The target is an Hcp1 family type VI secretion system effector from Bacteroidota.

Target sequence: MALSSYLVVKGQNQGQFKGGSIQKGREGWIEIIAYNHEIQSPYDSSSGMATGKRQHQPLIVWKEIDQSTISLFQALIDNELLTTVELKNFSQNKLGTVGGAGKEVLSYSITLTNARMVGIKSAMLNNKNPELTRYERTEEISFVYEKIEFHWHLGNKTAEDHW

Starting binder: SEEERALIEFLYKARESLIYLLERIKSEKIKKEVKKEFFDLLKELMDLYEKYFKEGAPEDEFDKELKKLIDRYFKIFYKFSQ

The predicted pose of the binder on its target:
């Protein structure tokens, strides 16, 4: 189970985007709240057989406002090629470690190659509901890509696909 | 806080204004000029946000500093909306 998740974005024009993380060893990374991604195989409901090429959807990420908000907006406006977009999930090391079970290790990551920004959605919520106050300063960003790679680091497994 | 909210609302207004101007400007040279001025402004706005709302600097000068950025926004918008 991931304890913290980050995004690292490298643009052809802007280089690495500065995010808001101050975590040691992760300074300047973009802290993320959540992500969503889908790849679907169409199928024939009568036979249960796949009927076509897999269909990719944009990678959708929710993040808090930080310095990267400006860089991501610039990338969208300029249609900047993002040479890599890395989504990195850290979890507790379950196999015992120096310093005990509280140490985080990179466990699972997604890497997009040759990505582009395709959306930014920003919201200012009416925060008379205290449960929503912490979401006032969030935005949804989305990327399309040429290649996606999935890395399970703890088991050294990888998979990849193309748009 | 109301101060943080005001800054974020201004950020959203400035982004909308840039898109508005880019839709109406035909010269690529002028588009580059307006982009540069707006992104310089937006970067300074985010430096202000980081200083006062991430690093927790005392907010004594926040209103004064934000007003300078708002004044600069109006000058840029007026310049490129003619």
């Amino acid at each position: 189970m991931a304890l913290s998740s980050y995004l690292v974005v490298k643009g052809q024009n802007q280089g690495q985007f500065k995010g808001g993380s101050i975590q040691k060893g992760r300074e300047g990374w973009i802290e993320i709240i959540a992500y969503n991604h889908e790849i679907q195989s169409p199928y024939d409901s009568s036979s249960g057989m796949a009927t076509g090429k897999r269909q990719h959807q944009p990678l959708i990420v929710w993040k808090e406002i930080d310095q990267s908000t400006i860089s991501l907006f610039q990338a969208l406006i300029d249609n900047e090629l993002l040479t890599t977009v890395e989504l990195k999930n850290f979890s507790q090391n379950k196999l015992g470690t120096v310093g005990g079970a509280g140490k985080e290790v990179l466990s699972y990551s997604i890497t997009l190659t040759n990505a582009r920004m395709v959306g930014i959605k920003s919201a200012m919520l009416n925060n008379k509901n205290p449960e929503l106050t912490r979401y006032e300063r969030t935005e949804e960003i989305s990327f399309v890509y040429e290649k996606i790679e999935f890395h399970w680091h703890l088991g050294n497994k990888t998979a990849e696909d193309h748009w | 806080s109301e101060e943080e909210r005001a800054l974020i609302e201004f950020l959203y207004k400035a982004r909308e204004s840039l898109i508005y101007l880019l839709e109406r400007i035909k010269s690529e040279k002028i588009k580059k000029e307006v982009k540069k001025e707006f992104f310089d402004l937006l970067k300074e706005l985010m430096d202000l946000y980081e200083k006062y709302f991430k690093e927790g600097a005392p907010e004594d000068e926040f209103d004064k500093e934000l007003k300078k950025l708002i004044d600069r926004y109006f000058k840029i918008f007026y310049k490129f909306s003619q």

Every structure and binding effect here is a computer prediction, not a measurement.

What do the binder replacements I19V and K35Q do to predicted affinity? They reduce it sharply. V19 still meets the target's F73, but K35 lay against the target's I77 and formed a salt bridge with D78, whereas neutral Q35 only grazes them. Losing that charge pair may matter, though both replacements could contribute. The starting design remains the incumbent, our best so far.

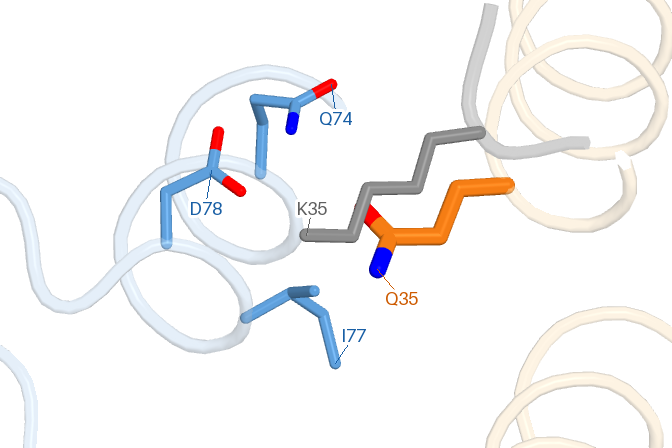
K35Q near the target's Q74, I77 and D78, with the old side chain gray, the new one orange and target residues blue. Each close-up shows one of several predicted models, with close polar atoms joined by dashes; the text follows the consensus of the predictions, so the two can differ.

Would Y12W with M46L be a gain or a loss for modelled binding? A loss. Tyrosine 12 rested on the target's S122 and M124; the larger tryptophan meets I65 and S122. Leucine at 46 gives up methionine's contact with the target's I65 and its backbone hydrogen bond to Q67, and the binder's D47 also loses its bond to Q67. Weaker anchoring there is one possible cause.

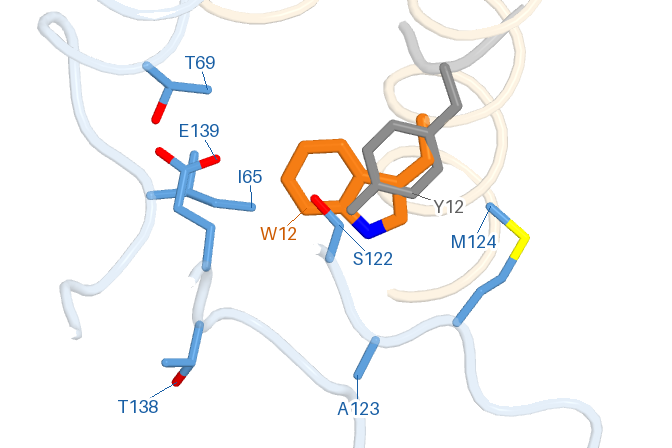
Y12W among the target's I65, S122, M124 and E139.

With L18I, F39Y and K43V, is expected binding increased, decreased or unchanged? Greatly decreased. I18 keeps its contact with the target's F73, and position 43 stays marginal. F39, however, touched the target's I70, F73 and Q74, and Y39 loses F73. An added hydroxyl may suit this greasy patch poorly, although this candidate cannot separate the three replacements.

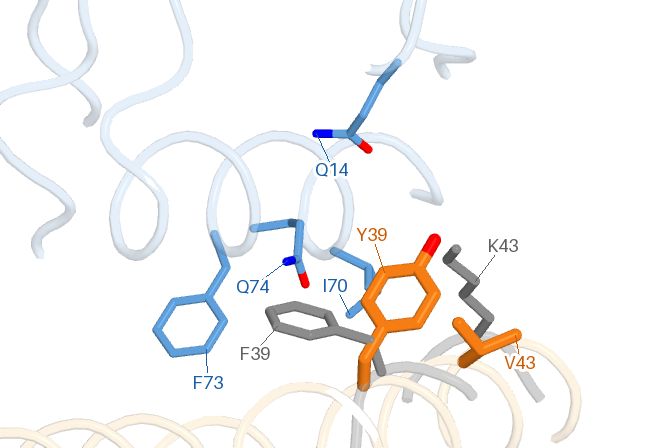
F39Y and K43V beside the target's I70, F73 and Q74.

How does predicted affinity respond to K43A and Y49W? It falls. Alanine removes lysine's faint contact with the target's I70 and Q74, while tryptophan settles on the target's I65, which tyrosine only brushed. These contacts do not explain the decline.

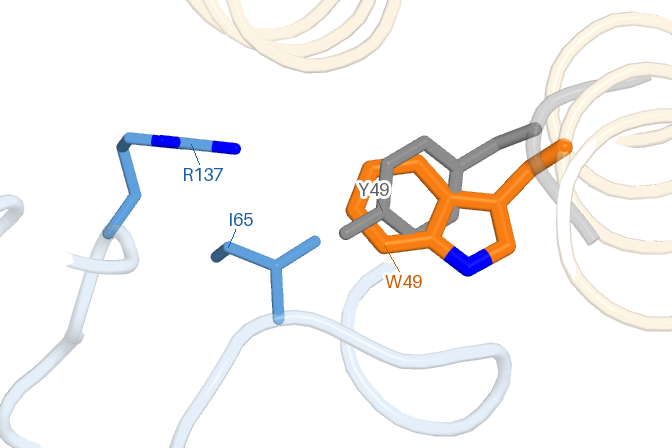
Y49W near the target's I65 and R137.

Are R15H and K35Y a computed gain or loss? A large loss. R15 lay on the target's F73, hydrogen-bonded to S122 and paired with E139, while K35 paired with the target's D78. Removing both positive charges may be costly, but the model cannot place this candidate reliably, so its new contacts are unknown.

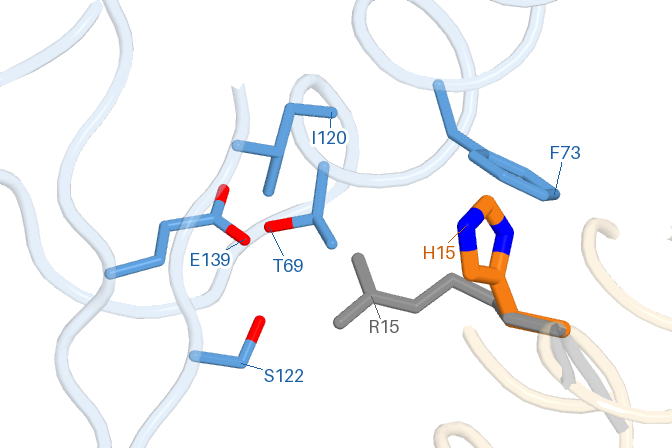
R15H, laid onto the earlier design's pose, near the target's F73, S122 and E139.

Do E9Q, R15M and D63K increase, decrease or preserve predicted binding? They increase it. Methionine 15 keeps the contact with the target's F73 but gives up arginine's bonds to S122 and E139. The binder's Y12 now hydrogen-bonds to E139 and reaches the target's I65, letting go of M124. Perhaps a flexible, nonpolar chain suits F73 while tyrosine satisfies the acid. Position 9 only skims the target's M124 and position 63 makes no lasting contact, but credit remains shared. All three carry forward in the new incumbent.

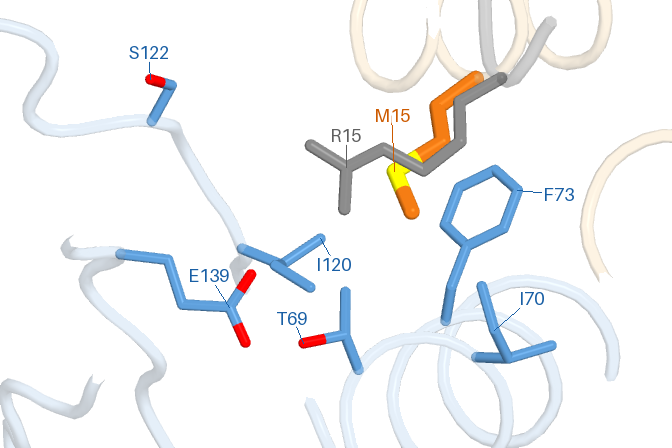
R15M near the target's F73, S122 and E139.

What do V34A and K43Y do to expected affinity? They leave it about the same. Position 34 is off the interface either way. Where lysine 43 scarcely reached the target's I70, tyrosine rests on it and hydrogen-bonds to S71 and Q74. Meanwhile the binder's L18 loses the target's F73, which may offset that benefit. Neither replacement is kept.

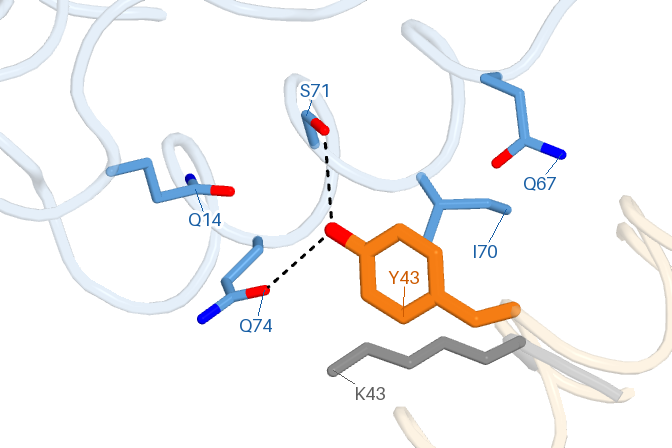
K43Y beside the target's I70, S71 and Q74.

Would F39L with M46I be a gain or a loss in the model? Neither one. Leucine 39 keeps only the target's Q74, dropping I70 and F73. Isoleucine 46 keeps the target's Q67 and I70, dropping I65 and D66. New contacts from the binder's L11 to the target's I65, and from the binder's K43 to I70, may compensate. The incumbent stands.

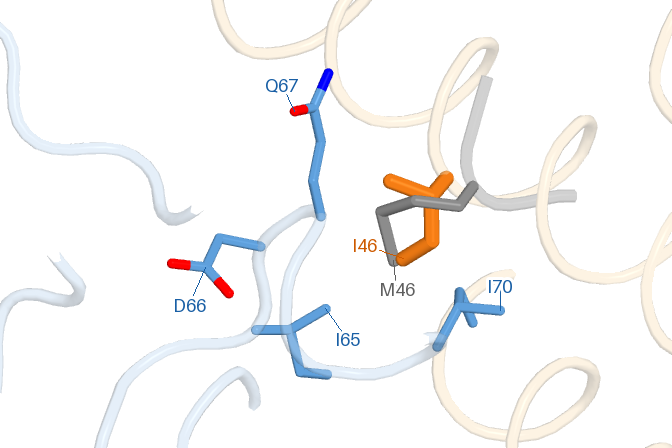
M46I beside the target's I65, D66, Q67 and I70.

Pair K43Y with M46I: is predicted binding increased, decreased or unchanged? Increased. Y43 again turns a faint contact into a ring against the target's I70, with hydrogen bonds to S71 and Q74. I46 covers the target's D66, Q67 and I70, losing only I65. The two may complement each other, or their earlier partners may have masked a benefit; neither is tested alone. Both join the incumbent.

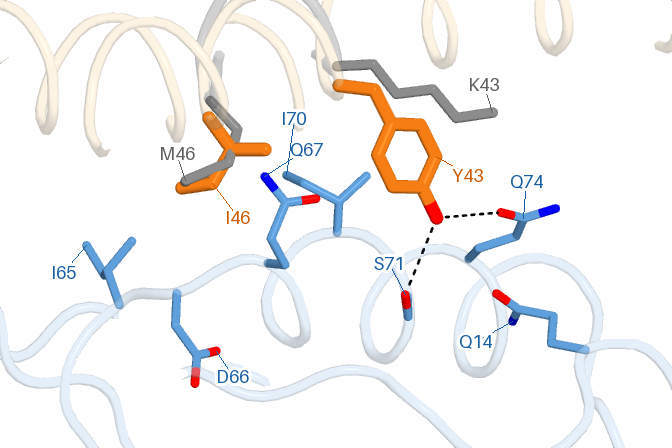
M46I and K43Y near the target's D66, Q67, I70, S71 and Q74.

What happens to computed affinity with R5Y and I8Y? It drops. Y5 stays on the target's M124 but lacks arginine's salt bridge to E136. Y8 trades isoleucine's contact with M124 for a hydrogen bond to the target's A123 backbone. The binder's Y43 and E50 also lose bonds to the target's Q74 and Q67, respectively, suggesting that the bulky rings disturb the wider fit.

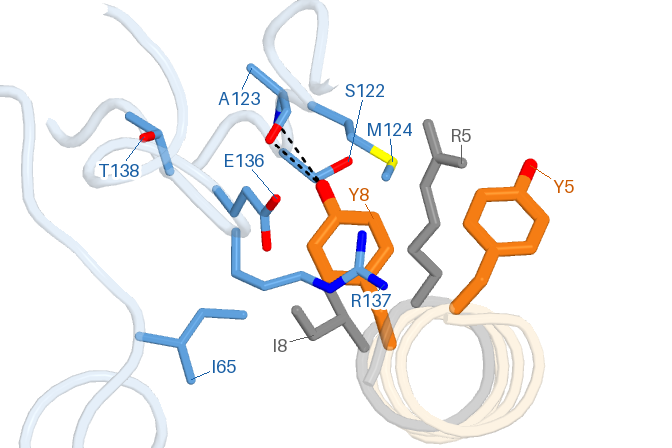
I8Y and R5Y near the target's I65, A123, M124, E136 and R137.

Would F39N and I46V bring a predicted gain or loss? A loss. Asparagine 39 hydrogen-bonds to the target's Q74 but abandons phenylalanine's contacts with I70 and F73. Valine 46 keeps isoleucine's partners, though the binder's E50 loses the target's Q67. Since leucine at 39 also lost I70 and F73 without an overall penalty, polarity here or the smaller residue at 46 may be responsible.

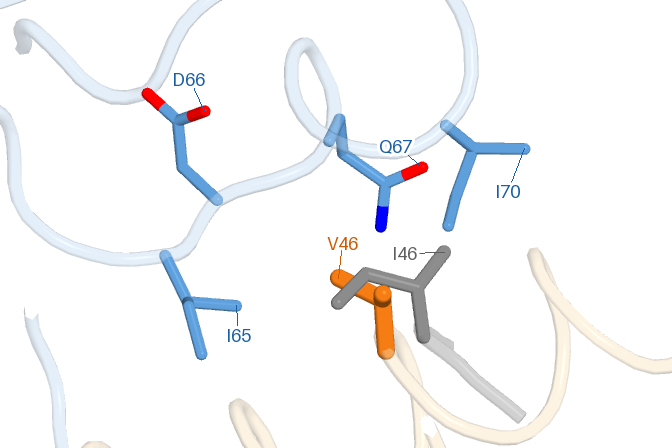
I46V beside the target's I65, D66, Q67 and I70.

Where do L22I and Y49F leave modelled binding: higher, lower or level? Much lower. Position 22 loses its slight touch on the target's I77. F49 engages the target's I65 and R137 more fully than tyrosine did, but the binder's I8 loses both, along with M124, and the binder's E4 nears the like-charged target residue E136. The new contacts seem to come at the first helix's expense.

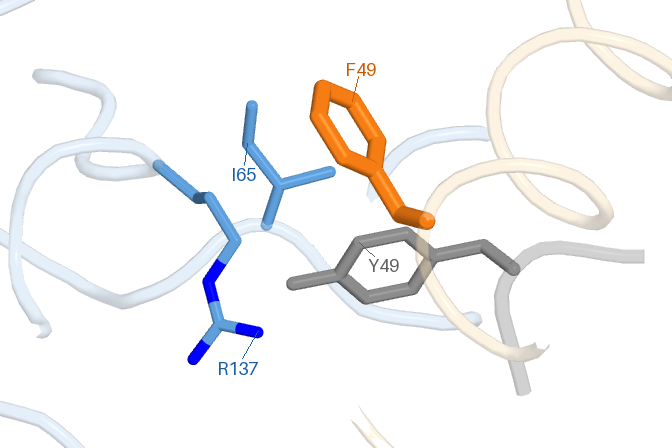
Y49F near the target's I65 and R137.

What do the reversions M15R and Y43K do to predicted affinity? They cut it steeply. Arginine regains its bonds to the target's S122 and E139, but the binder's Y12 loses E139 and I65. Lysine 43 forfeits tyrosine's firm contact with the target's I70 and its bonds to S71 and Q74. Restoring a salt bridge apparently cannot repay these combined losses.

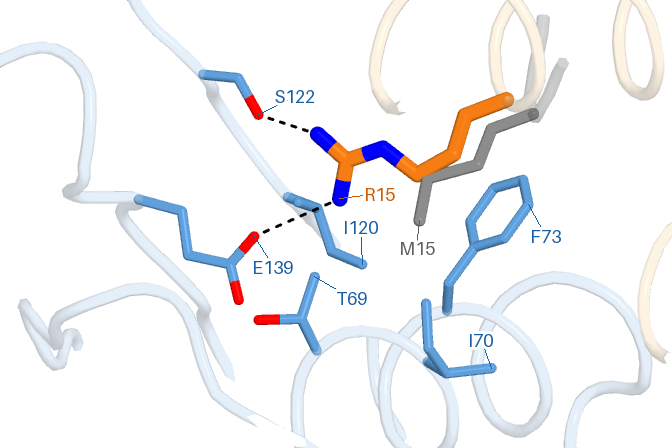
M15R near the target's F73, S122 and E139.

Are E4D, Y12L and K54Y an expected gain or loss? A heavy loss. D4 preserves the salt bridge to the target's R137, and position 54 loses only a glancing contact with the target's G20. L12 retains the target's S122 but loses I65, L125 and the hydrogen bond to E139, making it the likeliest cause. The binder's D47 and E50 also lose their bonds to the target's Q67.

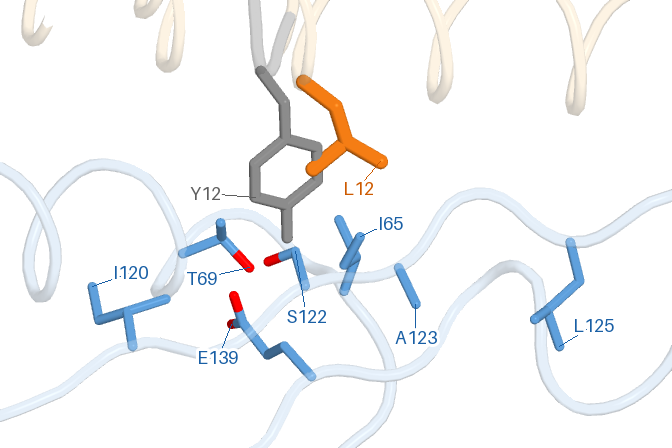
Y12L among the target's I65, S122, L125 and E139.

With M15I, I19K and D47K, does computed binding rise, fall or hold? It falls a long way. Positions 15 and 19 both still touch the target's F73, but one is now branched and the other charged, which may suit that ring poorly. K47 also loses aspartate's hydrogen bond to the target's Q67. Any of the three could contribute.

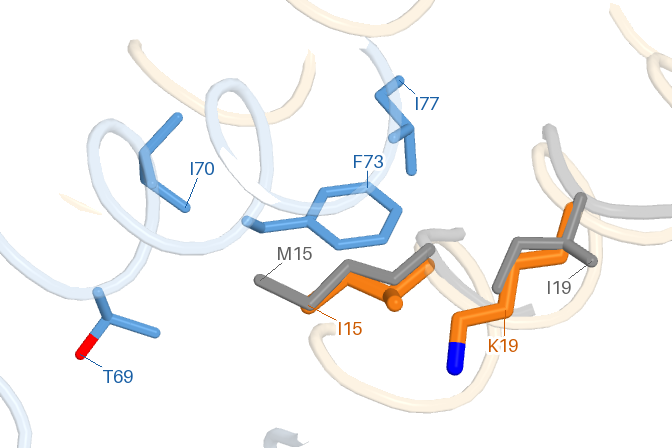
M15I and I19K near the target's F73 and I77.

How do L11F and I19F affect predicted affinity? They reduce it greatly. Leucine 11 hardly reached the target, whereas phenylalanine meets its I65, T69 and I70. F19 adds the target's I77 to F73. Yet the binder's I8, Y43 and I46 lose, respectively, the target's M124, the bond to Q74, and D66. The larger rings may crowd an already fitted surface.

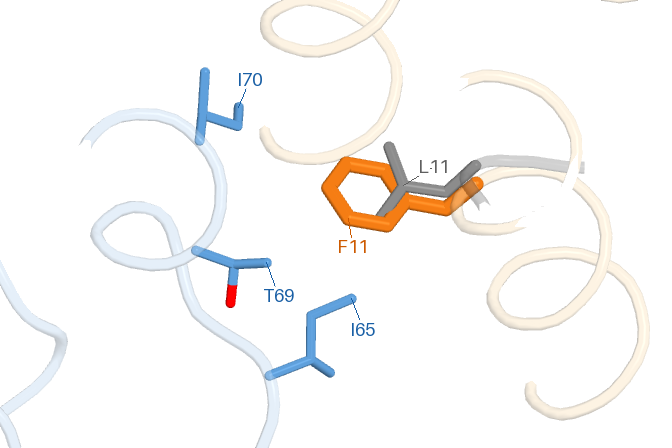
L11F beside the target's I65, T69 and I70.

The best design overall therefore carries E9Q, R15M, K43Y, M46I and D63K. It is predicted to bind far better than the starting design, with a confidently modelled interface.

Final binder: SEEERALIQFLYKAMESLIYLLERIKSEKIKKEVKKEFFDLLYELIDLYEKYFKEGAPEDEFKKELKKLIDRYFKIFYKFSQ

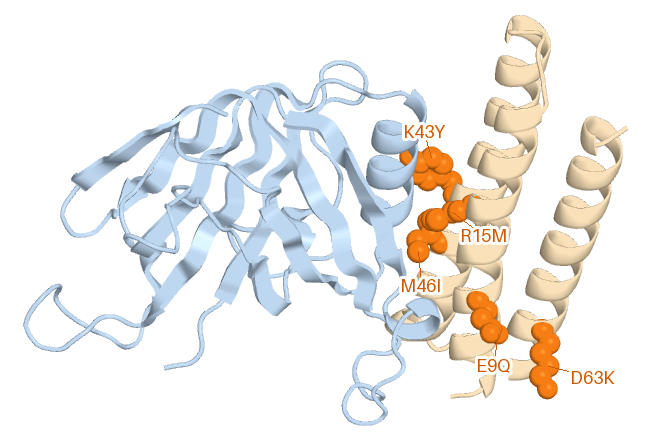
The final complex, with the target pale blue, the binder pale orange and side chains that differ from the start as orange spheres.

So what does this target want? The predictions favor nonpolar cover for its I70 and F73, supplied by the binder's M15, L18, I19, F39, L42 and I46, with I8 on the target's I65, M124 and R137. They favor tyrosines at binder positions 12 and 43, whose rings make contact while their hydroxyls reach the target's E139 and its S71 and Q74, respectively. Around the edge, they favor keeping the binder's E4, R5 and K35 paired with the target's R137, E136 and D78, and the binder's D47 and E50 bonded to the target's Q67.

Because replacements came in groups, the warnings are tentative. The predictions disfavor more polar side chains at binder positions 19 and 39, removing the charge at 35, replacing the tyrosines at 12 and 49, and large rings at 8, 11 and 19, where a new contact can come with losses elsewhere.